# A nanobody meets a DapH/DapD/GlmU-related protein

The target is a DapH/DapD/GlmU-related protein from Bacteroidaceae. Its binding site spans several short strands and their flanking loops, a surface that mixes valines and a tyrosine with asparagines and a few charged groups.

Target sequence: MIWHKRSSSAYIKYLRKKGIHIGEHCIIRAPRTARIDVSRPSLVTIGNNVDMNMNFQILTHDWASLVFRTKYNDFVNSSGHVTIGNNIYFGTNVVVLKGVTIGDNCVIGACSLVTKNIPANSVAAGVPCRGDMLNR

Starting nanobody: QVQLVETGGGLVQAGGSLRLSCATSGFIFGVIMMGWYRQAPGKERELVASIFRSGSINYADSVKGRFTISRDNAKNTISLEMNSLKPDDTAVYYCNIVQEYRGLRNNWGQGTQVTVSS

Structure prediction before any mutation:
Amino acid sequence: MIWHKRSSSAYIKYLRKKGIHIGEHCIIRAPRTARIDVSRPSLVTIGNNVDMNMNFQILTHDWASLVFRTKYNDFVNSSGHVTIGNNIYFGTNVVVLKGVTIGDNCVIGACSLVTKNIPANSVAAGVPCRGDMLNR
Amino acid sequence: QVQLVETGGGLVQAGGSLRLSCATSGFIFGVIMMGWYRQAPGKERELVASIFRSGSINYADSVKGRFTISRDNAKNTISLEMNSLKPDDTAVYYCNIVQEYRGLRNNWGQGTQVTVSS
């Protein structure tokens, strides 16, 4: 059992200790299910009033680039910043990929894969995550 | 299905006040956010004010200090108190509820016209 994942507050304290910026009034509702990349904490910024539900993941890099490095002998660009703004709801099973900026005041629906920037004031969902999916 | 009915719109002189109300009924489950949007002719719909289930409130910069959003859980209503109205506030105002139940749902009322004359 991972002690720093025993509660939302304990996990957030741990993430901050690792160097991840997390603003005020955030909650990680199921910390034992969360996967927030701490390998390069400076790549992750989370603002204020962010509600992160079960199985929330932030990936600041991916392993697919290893296949391309072997073929092209290039390891650059396997990582990227993830910047999450203020006043955001993430539903269950949301994954945020490297290089993504999410603006303030967003709702990101359950089971969404966020591959591109999300403008402020968006209601977005899907694989890939899009704001226009929410007019249905 | 959630149903949203806006009331309180109308014509008012600059500097005046209006209070919008949004009655909510039907299936009210999994509500994430409630709010007010507006759309002026020739412009995109924009957020005016929102209140998240957590109680966190957000206002558009253009209305901060003049508008107040509130929720009355006993009456299943949300309200927008609008003070110091300006001609630039002229728009159709829409009540909005965002739910997550069998998918994310973005529910809109039919809108109420607010016209601010100089």
């Amino acid at each position: 059992m991972i002690w720093h994942k025993r509660s939302s507050s304990a996990y957030i304290k741990y993430l901050r200790k690792k160097g991840i910026h997390i603003g005020e009034h955030c909650i990680i509702r199921a910390p034992r299910t969360a996967r927030i990349d701490v390998s390069r904490p400076s790549l992750v910024t989370i603002g204020n009033n962010v509600d992160m539900n079960m199985n929330f993941q932030i990936l600041t890099h991916d392993w697919a680039s290893l296949v391309f490095r072997t073929k092209y002998n290039d390891f650059v660009n396997s990582s990227g910043h993830v910047t999450i703004g203020n006043n955001i709801y993430f539903g269950t099973n949301v994954v945020v990929l490297k290089g993504v900026t999410i603006g303030d005041n967003c709702v990101i629906g359950a089971c969404s894969l966020v591959t591109k920037n999300i403008p402020a004031n968006s209601v977005a969902a899907g694989v890939p995550c899009r704001g226009d999916m929410l007019n249905r | 299905q959630v149903q949203l009915v806006e009331t309180g719109g109308g014509l008012v002189q600059a500097g005046g006040s209006l209070r919008l109300s949004c009655a909510t009924s039907g299936f009210i489950f999994g509500v994430i956010m409630m709010g007010w949007y507006r759309q002026a002719p020739g412009k995109e719909r924009e957020l005016v004010a929102s209140i998240f289930r957590s109680g966190s409130i957000n206002y558009a910069d253009s209305v901060k200090g003049r508008f107040t959003i509130s929720r009355d859980n006993a009456k299943n209503t949300i309200s927008l108190e609008m003070n110091s109205l300006k001609p630039d506030d002229t728009a159709v105002y829409y009540c909005n509820i965002v739910q997550e139940y069998r998918g994310l749902r973005n529910n809109w009322g039919q809108g109420t016209q607010v016209t601010v004359s100089s």

Every structure and outcome here is a computer prediction, and none is a measurement. Numbering is sequential along each chain and follows no antibody scheme.

At the start, all three of the binder's CDR loops reach the site. In CDR1, I32 rests on target Y89 and V107. In CDR2, F52, S56 and N58 meet a patch of target asparagines: N49, N87 and N105. In CDR3, V98 and L104 cover target V107 and V123, while E100 hydrogen-bonds to target Y89 and the backbone of A110. Each mutant is built on, and compared with, the best design so far, called the parent sequence.

## The nonpolar side chains

With F52M in place, the binder is predicted to outbind the parent sequence. The phenylalanine lies against target N87 and N105, whereas methionine reaches target V107. Nearby, binder L104 picks up target A125, and binder V98 lets go of V107. A flexible chain touching a valine may be a better match than a rigid ring among polar amides. F52M is carried forward.

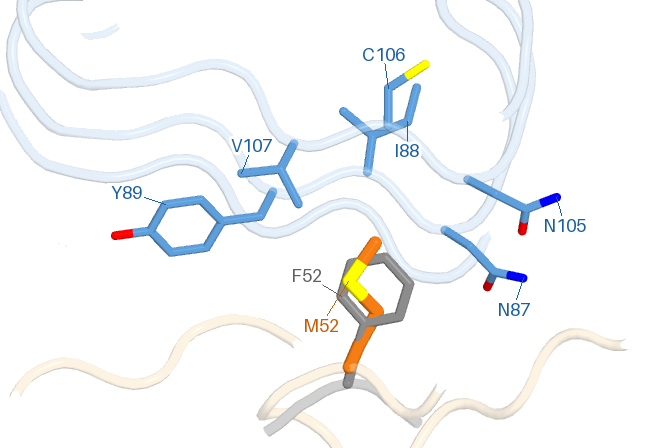
F52M beside target N87, N105 and V107, with the old side chain in gray, the new one in orange and target residues in blue. Only one of the repeated predictions is pictured each time, with dashes for its possible hydrogen bonds; some don't hold up in repeat predictions, and the text doesn't count them.

As a result of V31I, predicted affinity is neither gained nor lost. Neither side chain at this CDR1 position makes lasting contact with the target, so the extra carbon presumably has nothing to act on. The parent sequence keeps V31.

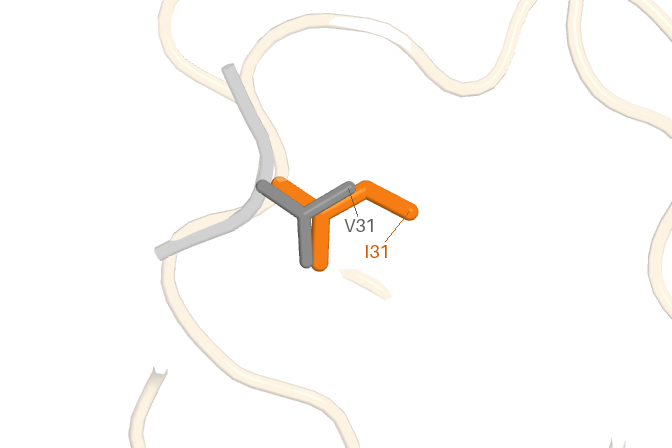
V31I, with no target residue near enough to be drawn.

For R53Q/V98Y, the computed result is far weaker binding. In the parent sequence, R53 forms a salt bridge with target D51, and V98 sits against target V123. The mutant cannot be placed reliably on the target, so its contacts are unknown. Tyrosine may be too large for the space that valine fills, although the two mutations are not tested apart. Both are dropped.

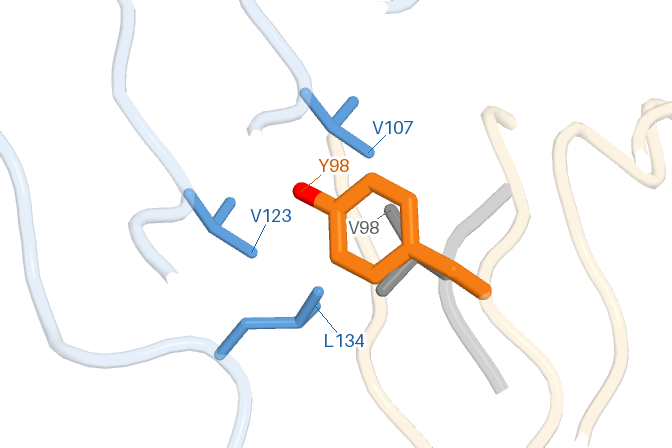
V98Y with target V107, V123 and L134.

## CDR2 and the polar patch

With S54R/S56G, modelled binding improves. Binder S54 has no stable partner, but arginine stretches across target I27 and D51 and hydrogen-bonds to target N49 and the backbone of H25. Glycine at binder position 56 gives up serine's hydrogen bond to target N87 and only grazes the surface.

The arginine's reach probably outweighs both that loss and its closeness to the positive charge of target R29, though glycine could also help the loop bend. Both mutations join the parent sequence.

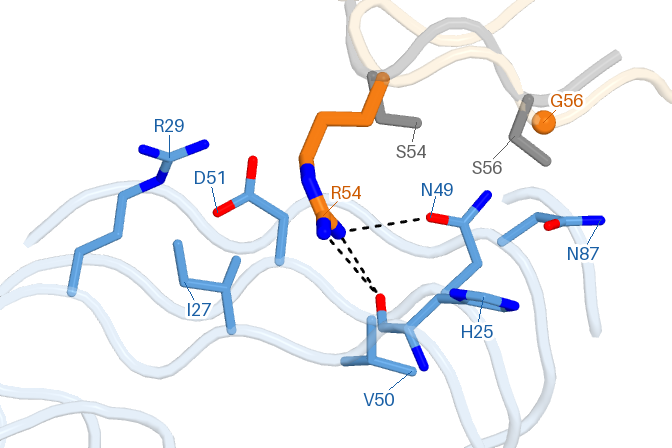
S54R/S56G with target H25, I27, R29, N49, D51 and N87.

After R53A/G56S, the complex is expected to form as readily as before. Alanine removes the salt bridge to target D51, but it also removes a positive charge from beside target R29. Serine recovers its contact with target N49 and its hydrogen bond to N87, while binder L104 slips off target V107. These gains and losses may simply cancel, and the parent sequence stands.

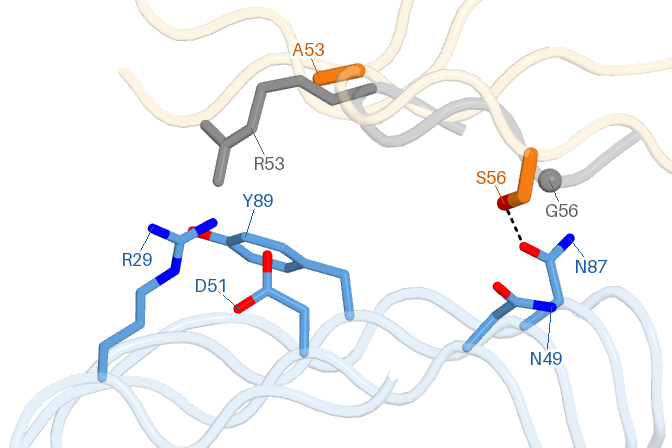
R53A/G56S with target R29, N49, D51 and N87.

Carrying R53H/N58V, the binder appears in the model to match the parent sequence. Histidine replaces the salt bridge with a hydrogen bond to target D51 and leans on target Y89. Valine touches target N87, giving up the asparagine's contact with target N105 and its hydrogen bond to N121.

Elsewhere, target V107 trades binder M52 for V98, and binder E100 draws away from target G109 and A110. Neither mutation is kept, but this mutant and the previous one suggest that the R53 salt bridge is replaceable.

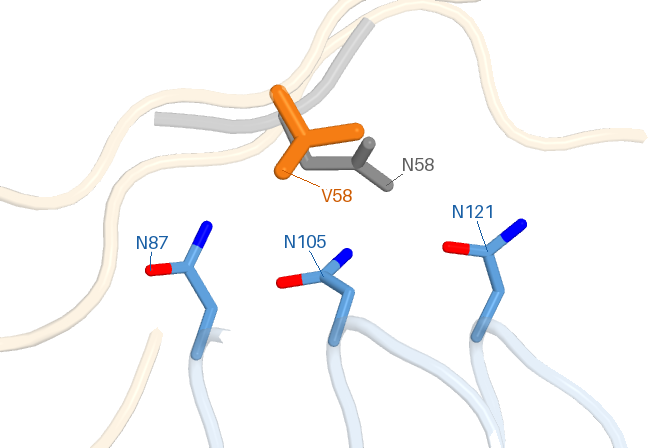
N58V with target N87, N105 and N121.

## Either side of target Y89

As a result of S50G/E100L, much of the predicted affinity is lost. Leucine cannot make the glutamate's hydrogen bonds to target Y89 and the A110 backbone, and it merely brushes Y89. Binder position 50 goes from no regular contact to a faint one with target N87.

The whole nanobody shifts. Its M33 and Y37 find target N105, but its L47, M52 and R54 lose target N121, V107 and D51, respectively. The loss of a polar anchor in CDR3 is a likely cause, although the glycine may contribute. The mutant is discarded.

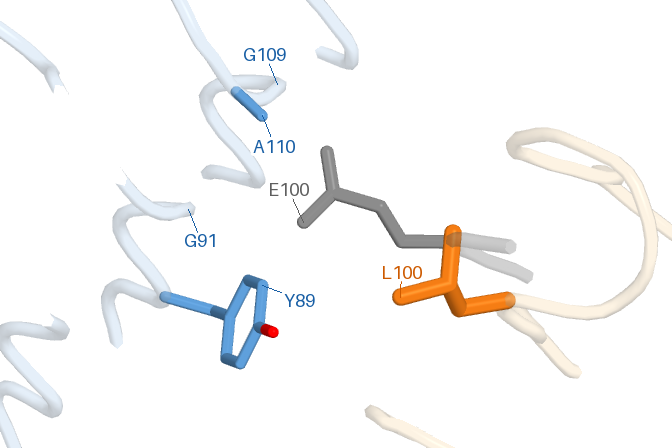
E100L with target Y89, G91, G109 and A110.

The calculation for M52I/G56T gives much weaker binding. In the current parent sequence, M52 spans target I88, N105 and V107, whereas isoleucine reaches only N87. Threonine settles against target N49 and binder R53 gains target Y89, but binder R54 loses target D51 and binder L104 loses target V107. Both new side chains branch close to the backbone, which may keep CDR2 from lying as it did. Neither is retained.

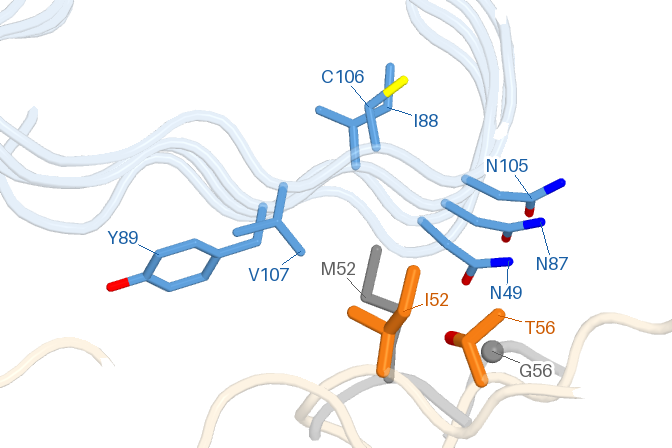
M52I/G56T with target N49, N87, I88, N105 and V107.

## CDR1 and the surface around target N105

When it comes to M33R/N58T, predicted binding improves. Methionine at binder position 33 simply rests on target V107. Arginine preserves that contact and adds hydrogen bonds to the backbone of target N105 and N121, a natural role for a side chain with a nonpolar stem and a tip rich in hydrogen-bond donors. Threonine at binder position 58 stays against target N105 and bonds to N87 in place of N121.

Binder V98 gains target V107 as M52 leaves it, binder L104 gains target M133, and binder E100 fits less snugly against target G109 and A110. The new backbone bonds are a plausible source of the gain, but the result belongs to the pair. Both enter the parent sequence.

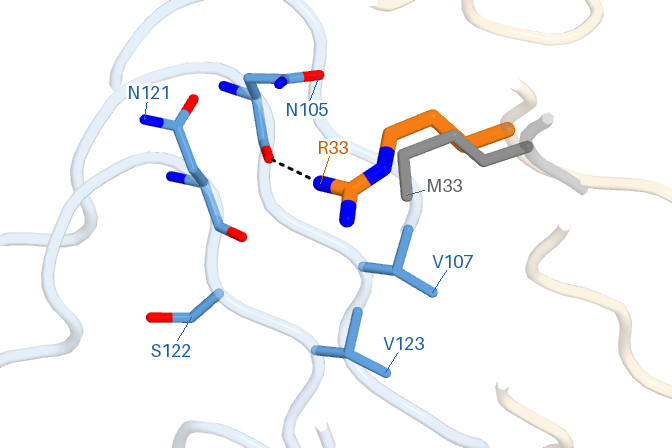
M33R with target N105, V107 and N121.

With R33T/L104M in place, the binder is predicted to fall far short of the parent sequence. The arginine's backbone bonds disappear, and the nanobody moves so that threonine skims target T45, outside the original site. Where binder L104 covered target V123 and M133, methionine finds no lasting partner. Binder R54 also loses its bond to target N49, and binder V98 leaves target V107. Either mutation could drive the displacement, and both are dropped.

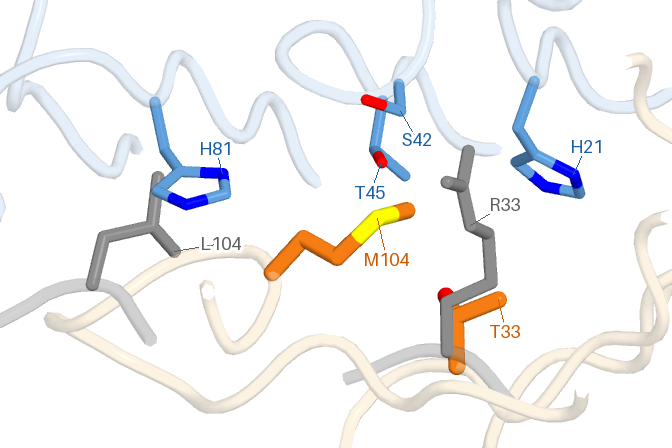
R33T/L104M near target H21, S42, T45 and H81, with the old binder laid onto the new pose.

R33W costs the binder predicted affinity. Tryptophan spreads over target N105, V107, N121 and V123 but makes none of arginine's backbone hydrogen bonds. Its neighbours adjust: binder M52 moves from target I88 and Y89 to V107, binder V98 loses V107, and binder T58 gains a bond to target N105. Covering this surface seems to be worth less than bonding to it, so R33 stays.

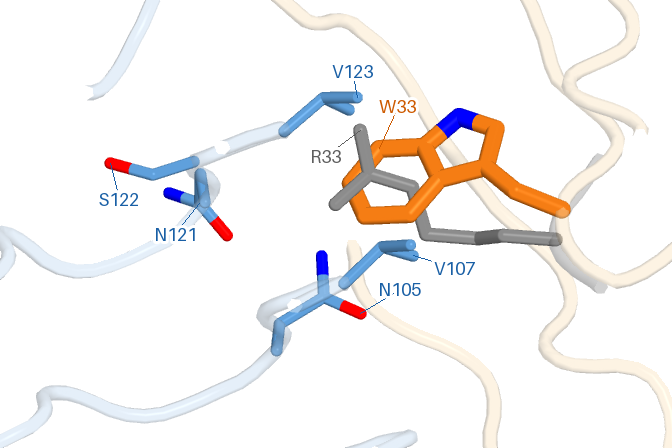
R33W with target N105, V107, N121 and V123.

## Charge and shape across the three loops

After E100N, the complex is expected to form far less readily. The binder's glutamate hydrogen-bonds to target Y89 and the backbone of A110, while the asparagine mutant yields no trustworthy arrangement to inspect. Asparagine is polar too, but it is shorter and neutral, which suggests that reach, negative charge or both matter here. The parent sequence keeps E100.

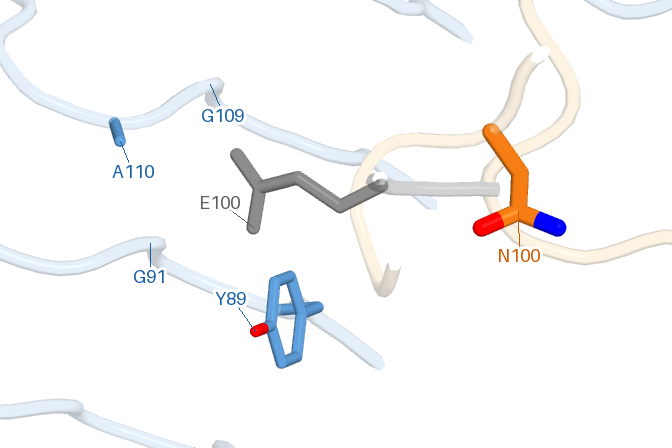
E100N with target Y89, G91, G109 and A110.

For R33K, computed binding is far weaker, and the model settles on no dependable placement. Lysine preserves the positive charge, so charge alone is not enough. Arginine's broad, flat guanidinium group can bridge the backbone of target N105 and N121. Lysine's compact amine may bring a charge into the interface without enough hydrogen bonding to pay for shedding its water. Arginine stays.

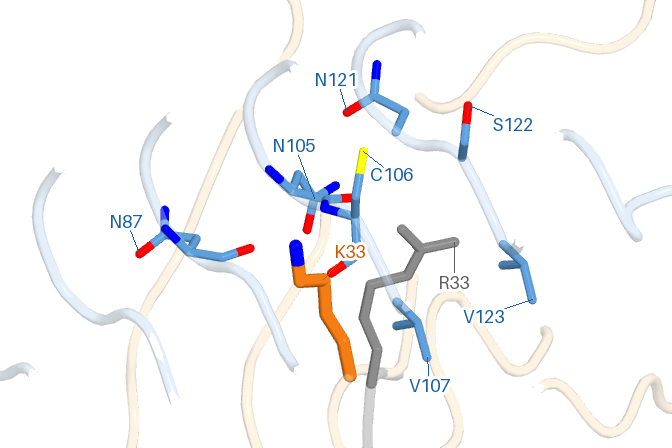
R33K laid onto the earlier design's pose, beside target N105, V107 and N121.

With M52L/L104M, modelled binding suffers badly. By now binder M52 lies along target N87, I88 and Y89, and leucine holds only N87. At binder position 104, methionine keeps target V123 but exchanges M133 for G109. Binder E100 also loses its bond to the target A110 backbone, and the framework's W108 no longer presses on target L134. Both swaps remain nonpolar, so shape is the likely problem, though it cannot be pinned on either one. The parent sequence is unchanged.

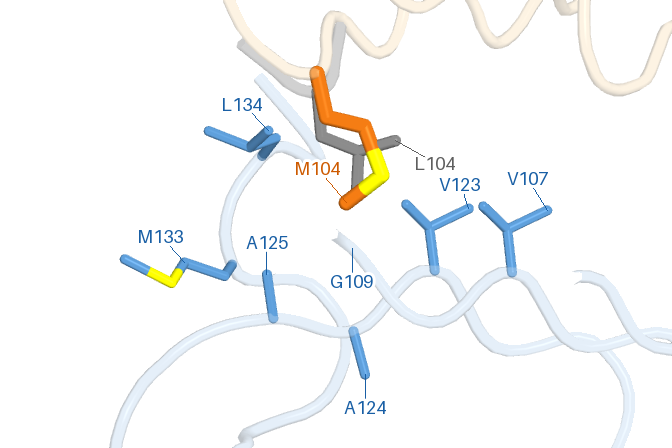
L104M with target G109, V123, M133 and L134.

Bearing R54G/G55P, the binder is predicted to underperform the parent sequence by a wide margin. Glycine loses the arginine's hydrogen bonds to target H25 and N49 and makes only glancing contact with target R29 and D51. Proline meets target N49 and D51, where binder G55 had no regular partner.

Beyond these positions, binder R53 loses its salt bridge, binder S50 its bond to target N105, and binder L47 its contact with target N121. Removing the long side chain and stiffening the adjacent turn may both unseat CDR2. The pair is rejected.

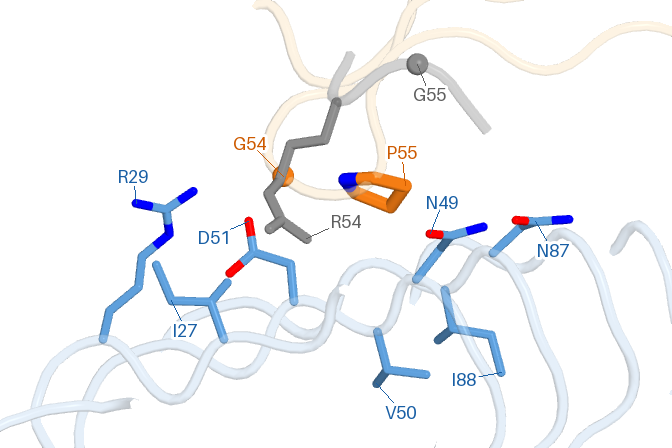
R54G/G55P with target I27, R29, N49 and D51.

As a result of R33P/R54S, predicted affinity drops sharply, and no reliable complex emerges. The parent's arginines bond to the target backbone at separate places, R33 at N105 and N121 and R54 at H25. Proline has no hydrogen-bond donor and serine is much shorter, so the mutant probably loses both attachments. Neither mutation is kept.

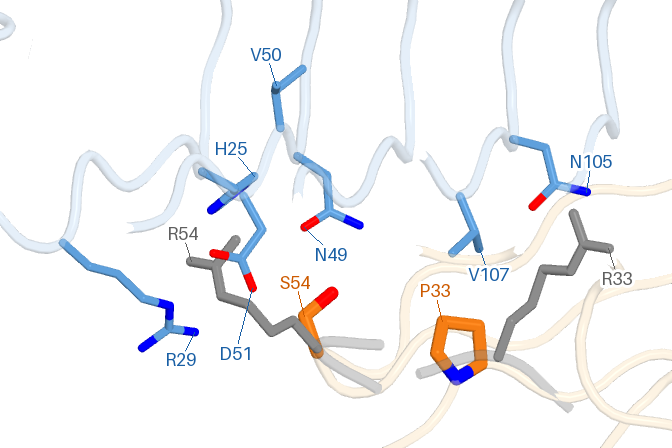
R33P/R54S laid onto the earlier design's pose, with target H25, N49, D51, N105 and V107.

## The interface as a whole

The best design is M33R/F52M/S54R/S56G/N58T. It is predicted to bind far better than the starting nanobody, and its interface is modelled with confidence.

Final sequence: QVQLVETGGGLVQAGGSLRLSCATSGFIFGVIRMGWYRQAPGKERELVASIMRRGGITYADSVKGRFTISRDNAKNTISLEMNSLKPDDTAVYYCNIVQEYRGLRNNWGQGTQVTVSS

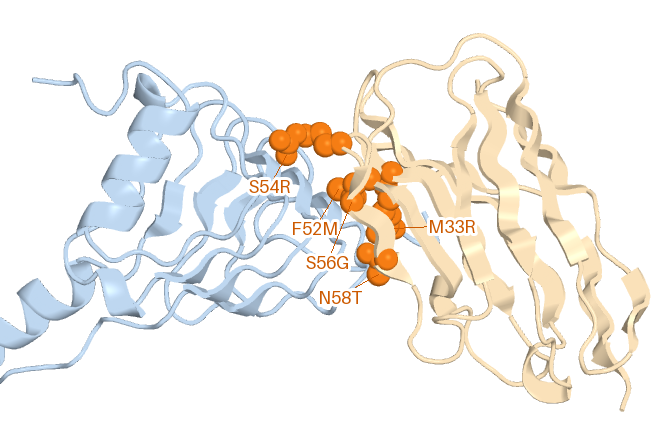
The final complex, with the target in pale blue, the binder in pale orange and the side chains that differ from the start as orange spheres.

The predictions favor a binder that surrounds a nonpolar centre with long side chains able to hydrogen-bond to the target's backbone. The clearest cases, each tested by single mutations, are arginine at binder position 33, facing target N105 and N121, and glutamate at 100, facing target Y89 and A110. Arginine at 54, reaching target H25 and N49, appears to play a similar part, though it is only ever changed alongside another residue.

In the centre, the favored residue at binder position 52 is a flexible, unbranched methionine, lying along target N87 to Y89. Binder I32, V98 and L104 supply aliphatic cover for target Y89, V107, V123 and M133. There seems to be more freedom at binder positions 31 and 53, and room for glycine or serine at 56.

The predictions argue against lysine or tryptophan at 33 and a shorter, neutral residue at 100. Paired mutations also cast doubt on a bulky ring at 98, branched chains at 52, methionine at 104 and proline at 55. On this surface, even a swap within one chemical class can be costly if it changes how far a side chain reaches or which hydrogen bonds it can make.